Mutations in a nanobody against a molybdopterin synthase sulfur carrier subunit

The target was the molybdopterin synthase sulfur carrier subunit from Planctomycetota.

Target sequence: MNIRVIISGRHYDQLGHVPGELSLEEGASVDEALGVIQAALPEGNRLPPSCLVAVSGQHLGTLASHQERTLTEGDELVVIAPVAGG

Starting nanobody, numbered sequentially along the chain like the target: EVQLVESGGGLVQAGGSLRLSCAASGFISSDNWRYWYRQAPGKEREWVAAILSGGNTAYADSVKGRFTISRDNSKNTVYLQMNSLKPEDTAVYYCNVIDASRWYSGDSYWGQGTQVTVSS

Backbone model:
């Protein structure tokens, strides 16, 4: 299945290496998709646990404490990284 | 203490195939994340492939359709089958384990790397 990925946040708008679309096996979880996104980030970049996570308009909470959800074909995963005070 | 040892690297001609292995020793819980990365000279290390804690696989666009990640739990070993190799696949390949049910909360372990060189 294919899902769309949007990472939003000021210093993350430079992350051209993260794919805007992921190909995952059917039944993959939001947390599995987030793990792939983290792996694809350029070295030295880590998503803060306070990132907001949403799937197809449904707010799930933060990266560290989001509600569990199974992904389906055409879902859009949105990660909103906070602007760190530094 | 988890120790990872990559093997299977070497010199291969373009269009050829190579299979990398990542053998783990020490305790790894049943919930873990397995990754392959690579680093070419003068470039940043980049992600290549993953087996996620649920068993699902994922691949970077540059290797999709050519590389296959797999594991053999009886040997505590992860493999990367690399087909249709190109000179741009030349790099040191590293395996990585995150030992936890959630990727951000686990201990991260890295191997020393294995050199893959693809000649034209």
């Amino acid at each position: 299945m294919n899902i769309r990925v949007i990472i939003s946040g000021r210093h993350y708008d430079q992350l051209g290496h993260v794919p805007g679309e992921l190909s995952l096996e059917e039944g993959a979880s939001v947390d599995e998709a987030l793990g792939v996104i983290q792996a694809a980030l350029p070295e030295g970049n880590r998503l803060p646990p306070s990132c907001l996570v949403a799937v197809s308009g449904q707010h799930l909470g933060t990266l560290a404490s989001h509600q569990e959800r199974t992904l389906t074909e055409g879902d859009e995963l949105v990660v909103i990284a906070p602007v760190a005070g530094g | 203490e988890v120790q990872l040892v990559e093997s299977g690297g070497g010199l291969v001609q373009a269009g050829g195939s190579l299979r990398l292995s990542c053998a783990a020793s020490g305790f790894i819980s049943s919930d873990n994340w397995r990754y392959w990365y690579r680093q070419a000279p003068g470039k940043e290390r980049e992600w290549v492939a993953a087996i996620l804690s649920g068993g699902n696989t994922a691949y970077a666009d540059s290797v999709k359709g050519r590389f296959t990640i797999s594991r053999d739990n009886s040997k505590n070993t992860v493999y990367l089958q690399m087909n249709s190799l190109k000179p741009e696949d030349t790099a040191v390949y590293y395996c990585n384990v995150i030992d936890a049910s959630r990727w951000y909360s686990g201990d991260s372990y890295w191997g020393q790397g294995t050199q893959v060189t693809v000649s034209s």

All structures and binding outcomes here were computed, and none was measured.

Applied to the starting nanobody, arginine in place of Tyr35 with tyrosine in place of Ser101 strongly disfavored predicted binding. Tyr35, in CDR1, had hydrogen-bonded to the backbone of target Gly35 and rested against Ala39, while Ser101, in CDR3, only grazed target Asp31. The mutant could not be placed reliably, and neither mutation could be blamed individually.

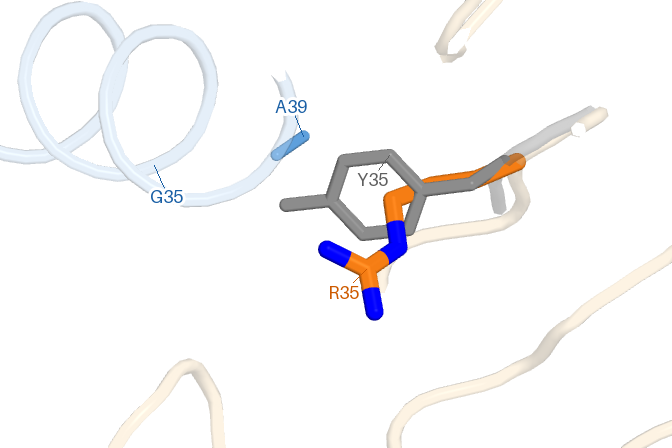
Arginine in place of Tyr35, overlaid on the parent pose near Gly35 and Ala39, with the old side chain gray, the new orange and target residues blue. In every panel, a dashed line is a polar contact in that particular model; the text follows the consensus of the predictions, so the two can differ.

The predicted outcome for methionine in place of Ala58 was a large loss against the parent sequence. This CDR2 alanine had lain against target Val36, and the mutant had no dependable binding geometry. The longer side chain probably lacked room.

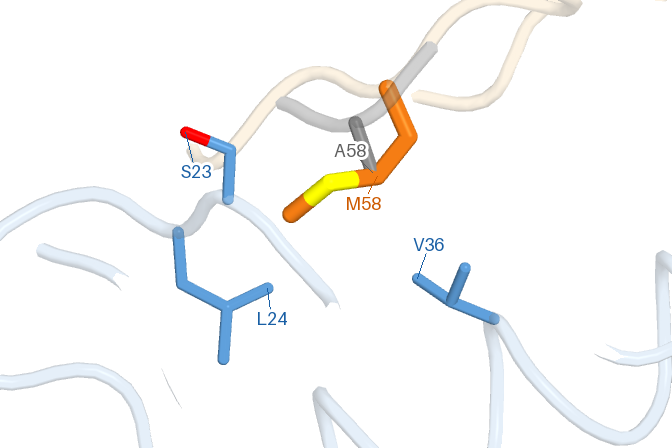
Methionine in place of Ala58, with target Ser23, Leu24 and Val36.

The mutant with histidine in place of Leu52 and asparagine in place of Gly54 was predicted to have far lower affinity. In CDR2, Leu52 had touched target Glu32 and Val36, and the Gly54 backbone had hydrogen-bonded to Glu32. No credible complex emerged, perhaps because nonpolar packing was lost or the glycine turn was disturbed.

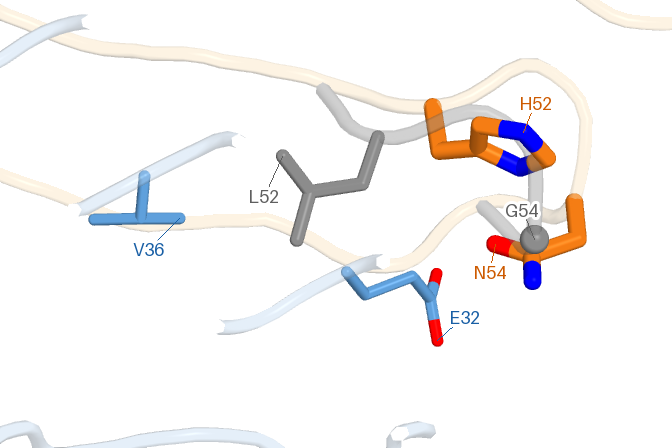
Histidine and asparagine in place of Leu52 and Gly54, overlaid on the parent pose near target Glu32 and Val36.

With aspartate in place of Tyr104, modelled binding worsened sharply. This CDR3 tyrosine had covered target Leu63 and Ala64 and hydrogen-bonded to Arg46 and the Ala64 backbone. The mutant's position was uncertain, and a small charged group seemed a poor substitute for a ring on this nonpolar patch.

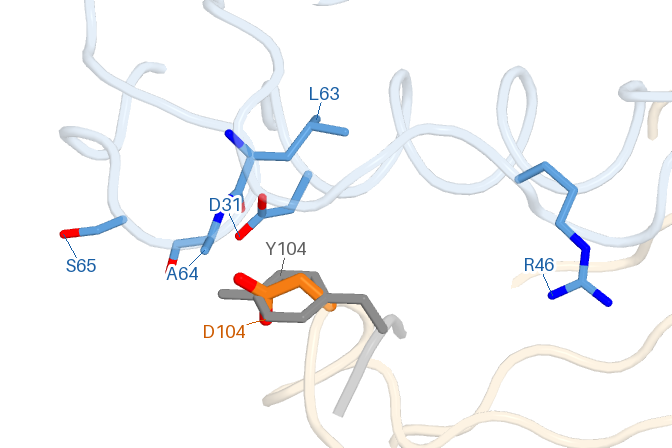
Aspartate in place of Tyr104, with target Asp31, Arg46, Leu63 and Ala64.

With lysine in place of Trp103, the target was expected to be held far more weakly. The CDR3 tryptophan had hydrogen-bonded to target Asp31 while spanning Leu34, Gly35, Gln38 and Leu63. The mutant found no trustworthy placement, presumably because lysine could not reproduce that broad, flat surface.

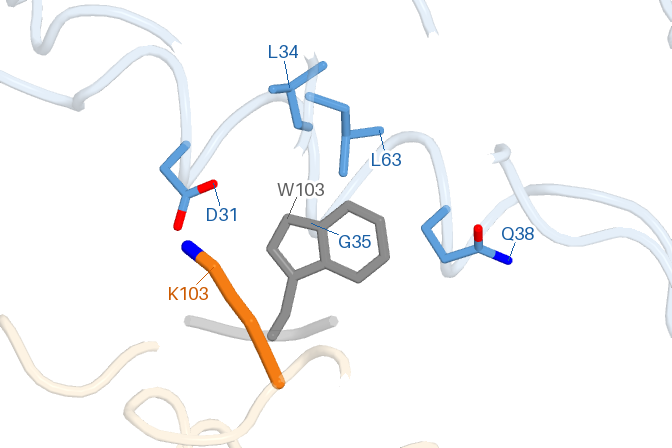
Lysine in place of Trp103, overlaid on the parent pose near target Asp31, Leu34, Gln38 and Leu63.

Applied to the still unchanged parent sequence, tyrosine in place of Ala58 heavily disfavored computed binding. As with methionine, no reliable complex was obtained, reinforcing the inference that space beside target Val36 was tight.

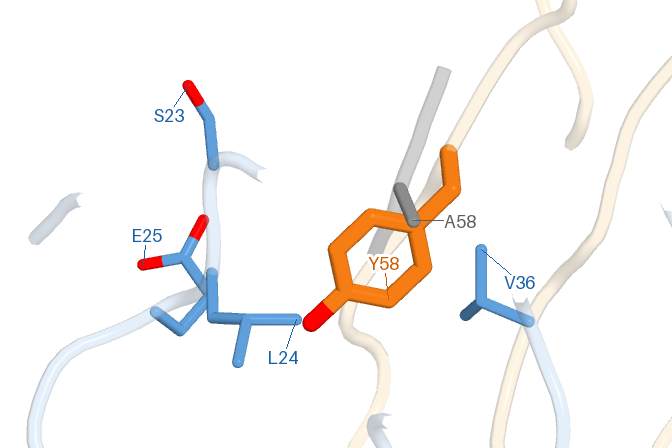
Tyrosine in place of Ala58, with target Ser23, Leu24, Glu25 and Val36.

For arginine in place of Thr57 with threonine in place of Ser105, the predicted outcome was a gain. Position 57, in CDR2, exchanged a hydrogen bond to target Glu25 for a salt bridge, while position 105 had no persistent contact before or after. Charge pairing was the likelier cause, though it was not isolated, and binder Arg102 lost its salt bridge to target Asp31. This mutant became the parent sequence.

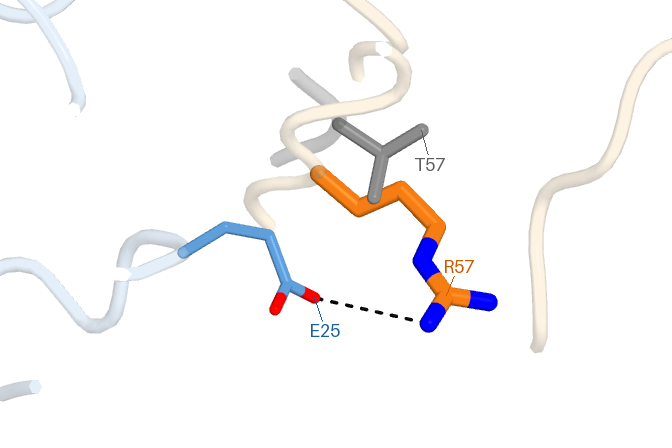
Arginine in place of Thr57, with target Glu25.

The mutant carrying arginine in place of Gly54 and tryptophan in place of Tyr104 had enhanced predicted affinity. Arg54 reached the backbone of target Gly27 with a hydrogen bond. Trp104 lay against target Pro49, Leu63 and Ala64, giving up the tyrosine's hydrogen bonds and Gln38 contact. Either the added reach or the larger ring could have helped, and both were carried forward.

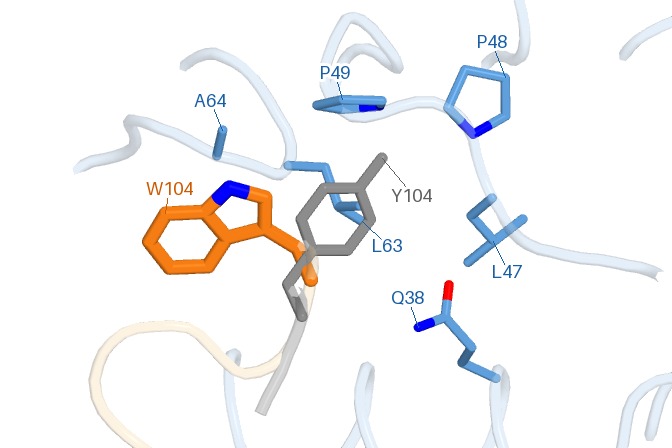
Tryptophan in place of Tyr104, with target Gln38, Pro49, Leu63 and Ala64.

With asparagine in place of Trp33, modelled binding held about steady. The CDR1 tryptophan had touched target Asp31, Glu32 and Gly35, whereas asparagine made no lasting contact. Binder Leu52 regained target Val36, but Tyr35 and Ser53 lost hydrogen bonds, so the contacts did not readily explain the tolerance. The parent sequence was kept.

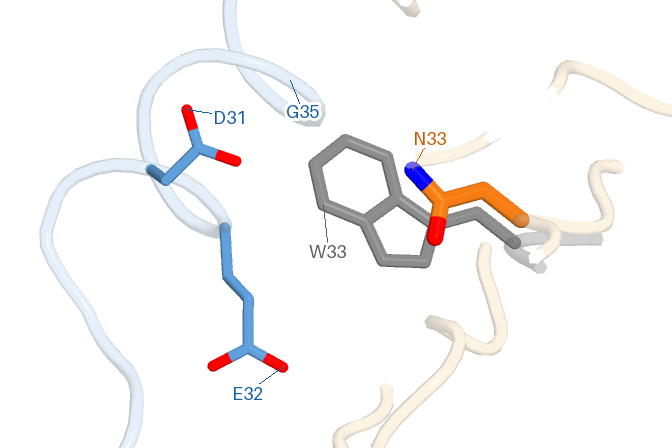
Asparagine in place of Trp33, with target Asp31, Glu32 and Gly35.

With threonine in place of Ser53 and isoleucine in place of Arg54, the target was predicted to be held more weakly. The hydrogen bonds from the Ser53 backbone to target Glu32 and from Arg54 to target Gly27 gave way to glancing contacts. Branched side chains may have suited this CDR2 turn poorly, and a positive charge near an acidic surface was also lost.

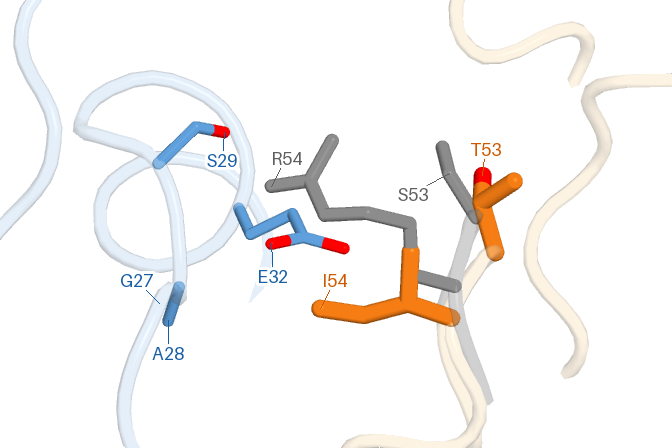
Threonine and isoleucine in place of Ser53 and Arg54, with target Gly27, Ala28 and Glu32.

Applied to the parent sequence, threonine in place of Asn56 was roughly neutral for predicted binding. This CDR2 position kept its hydrogen bond to target Glu32 and added packing against Ala28 and Glu32. One small polar residue apparently served as well as another, and asparagine was retained.

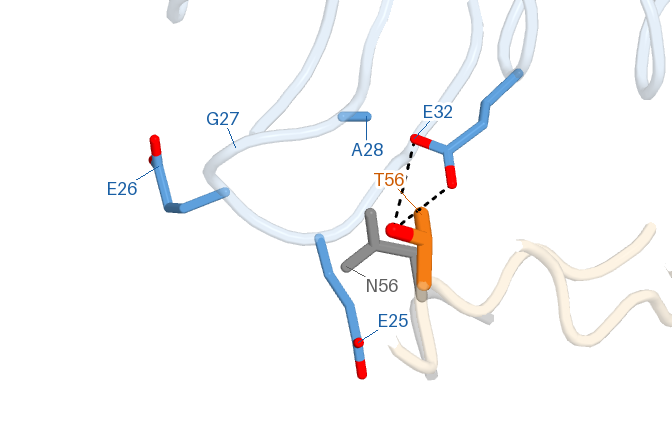
Threonine in place of Asn56, with target Glu25, Ala28 and Glu32.

The computed outcome for arginine in place of Asn56 was a gain over the parent sequence. The hydrogen bond to target Glu32 became a salt bridge, and the long side chain lay along Glu25, Gly27 and Ala28. Since threonine had made little difference, charge and reach probably mattered. Arg56 joined the parent sequence.

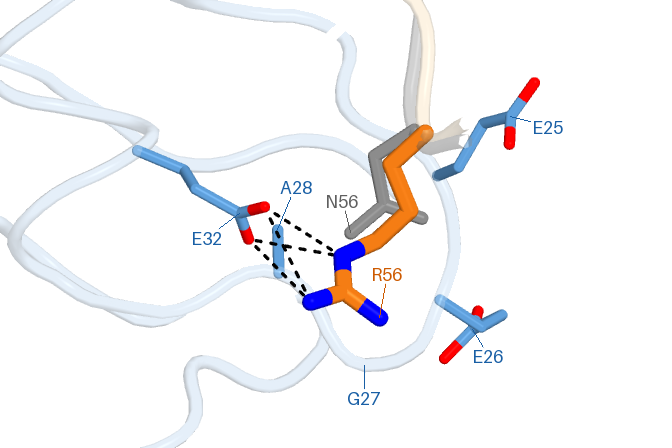
Arginine in place of Asn56, with target Glu25, Gly27, Ala28 and Glu32.

The mutant with methionine in place of Leu52 and arginine in place of Trp103 had lower predicted affinity. Met52 kept the contact with target Glu32 and added Val36. Arg103 formed a salt bridge to target Asp31 but left Leu34, Gly35, Gln38 and Leu63, which binder Trp104 partly took over. Together with the lysine result, this suggested that charge could not replace the ring at 103, although Met52 may have contributed.

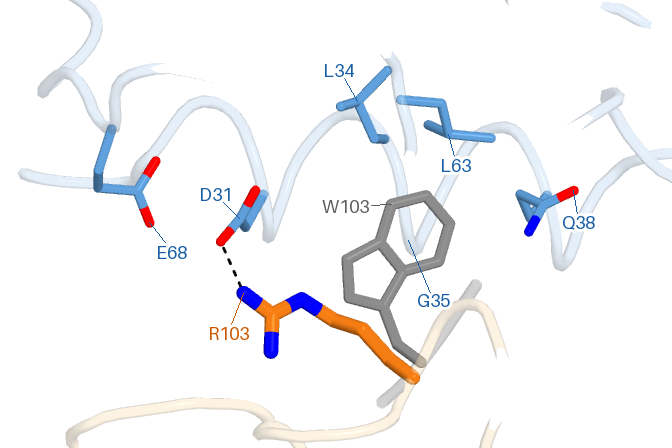
Arginine in place of Trp103, with target Asp31, Leu34, Gln38 and Leu63.

With aspartate in place of Leu52 and glutamate in place of Arg56, modelled binding worsened greatly. Both original residues had met target Glu32, the arginine through a salt bridge. The mutant had no convincing orientation, plausibly because its new carboxylates were repelled by the target's glutamates.

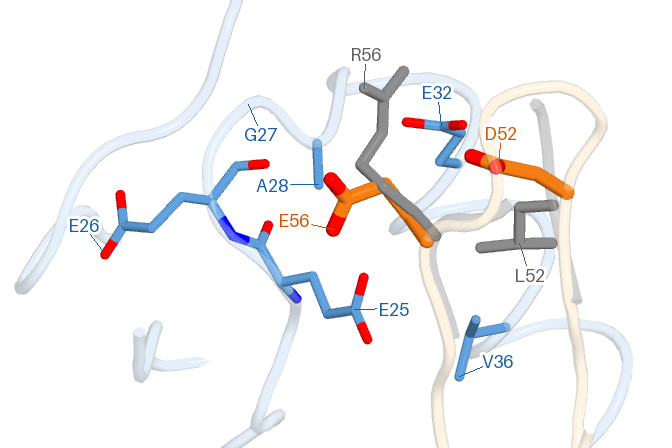
Aspartate and glutamate in place of Leu52 and Arg56, overlaid on the parent pose near target Glu25, Glu32 and Val36.

With glutamate in place of Tyr35 and methionine in place of Leu52, the expected hold on the target was far weaker. No reliable complex formed. Met52 had been accommodated beside target Glu32 earlier, so suspicion fell on exchanging the ring beside target Gly35 and Ala39 for a charge.

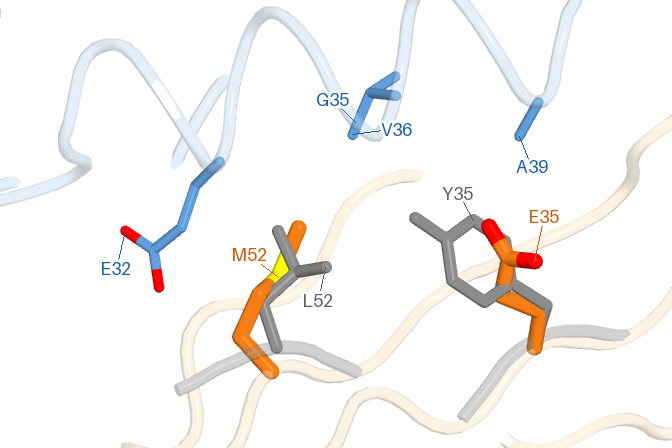
Glutamate and methionine in place of Tyr35 and Leu52, overlaid on the parent pose near target Glu32, Gly35, Val36 and Ala39.

Applied to the parent sequence, arginine in place of Ser53 disfavored predicted binding. It kept the backbone hydrogen bond to target Glu32 and leaned against that residue without forming a salt bridge, while binder Trp103 lost its packing against target Asp31. The added bulk may have shifted the interface without supplying a charge pair.

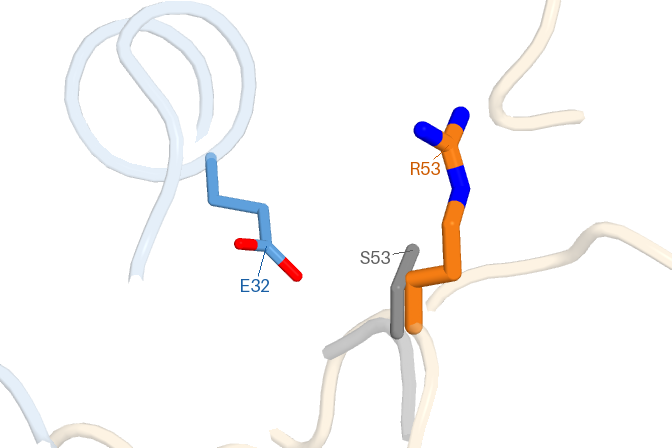
Arginine in place of Ser53, with target Glu32.

For histidine in place of Tyr35 with glycine in place of Ala58, the predicted outcome was a large loss. His35 touched target Val36 instead of Gly35 and Ala39, and Gly58 left Val36, merely brushing Ser23 and Leu24. Binder Arg45 lost its salt bridge to target Glu43, and new backbone hydrogen bonds formed to target Ser23 and Glu25. The smaller side chains apparently let the nanobody slide.

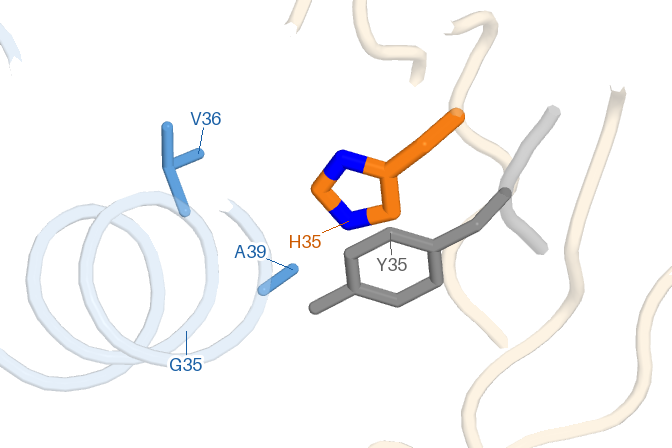
Histidine in place of Tyr35, with target Gly35, Val36 and Ala39.

The best design carried Arg54, Arg56, Arg57, Trp104 and Thr105, and its predicted binding far surpassed that of the starting nanobody.

Final sequence: EVQLVESGGGLVQAGGSLRLSCAASGFISSDNWRYWYRQAPGKEREWVAAILSRGRRAYADSVKGRFTISRDNSKNTVYLQMNSLKPEDTAVYYCNVIDASRWWTGDSYWGQGTQVTVSS

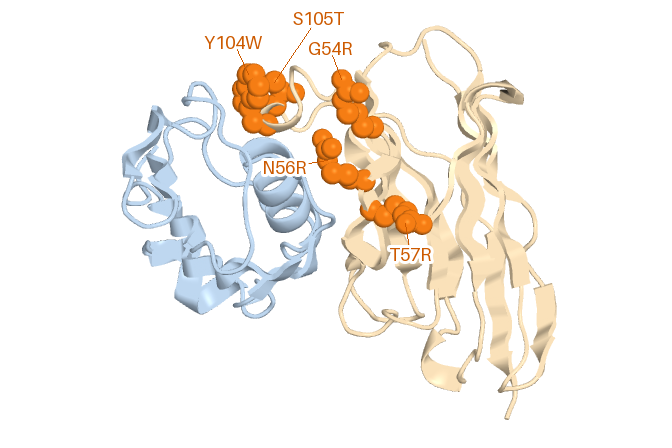
The final complex, with the target pale blue, the binder pale orange and the mutated side chains as orange spheres.

The predictions favored arginines at binder positions 56 and 57, paired with target Glu32 and Glu25. Arg54 and Thr105 were never tested alone, and Arg54 had no persistent contact in the final model. The predictions also favored aromatic rings along the target helix and neighboring loops: tryptophan at 103 over Leu34 and Leu63, tryptophan or tyrosine at 104 beside Leu63 and Ala64, and probably tyrosine at 35 against Gly35 and Ala39. Alanine suited position 58, serine 53 and leucine 52, whereas Trp33 was replaceable. The unmutated framework residues Trp47, against target Val36, Ala39 and Ala40, and Arg45, paired with Glu43, also supported the modelled interface. The predictions argued against bulk at 53 or 58, acidic side chains facing the target's glutamates, and charged replacements for the rings at 35, 103 and 104.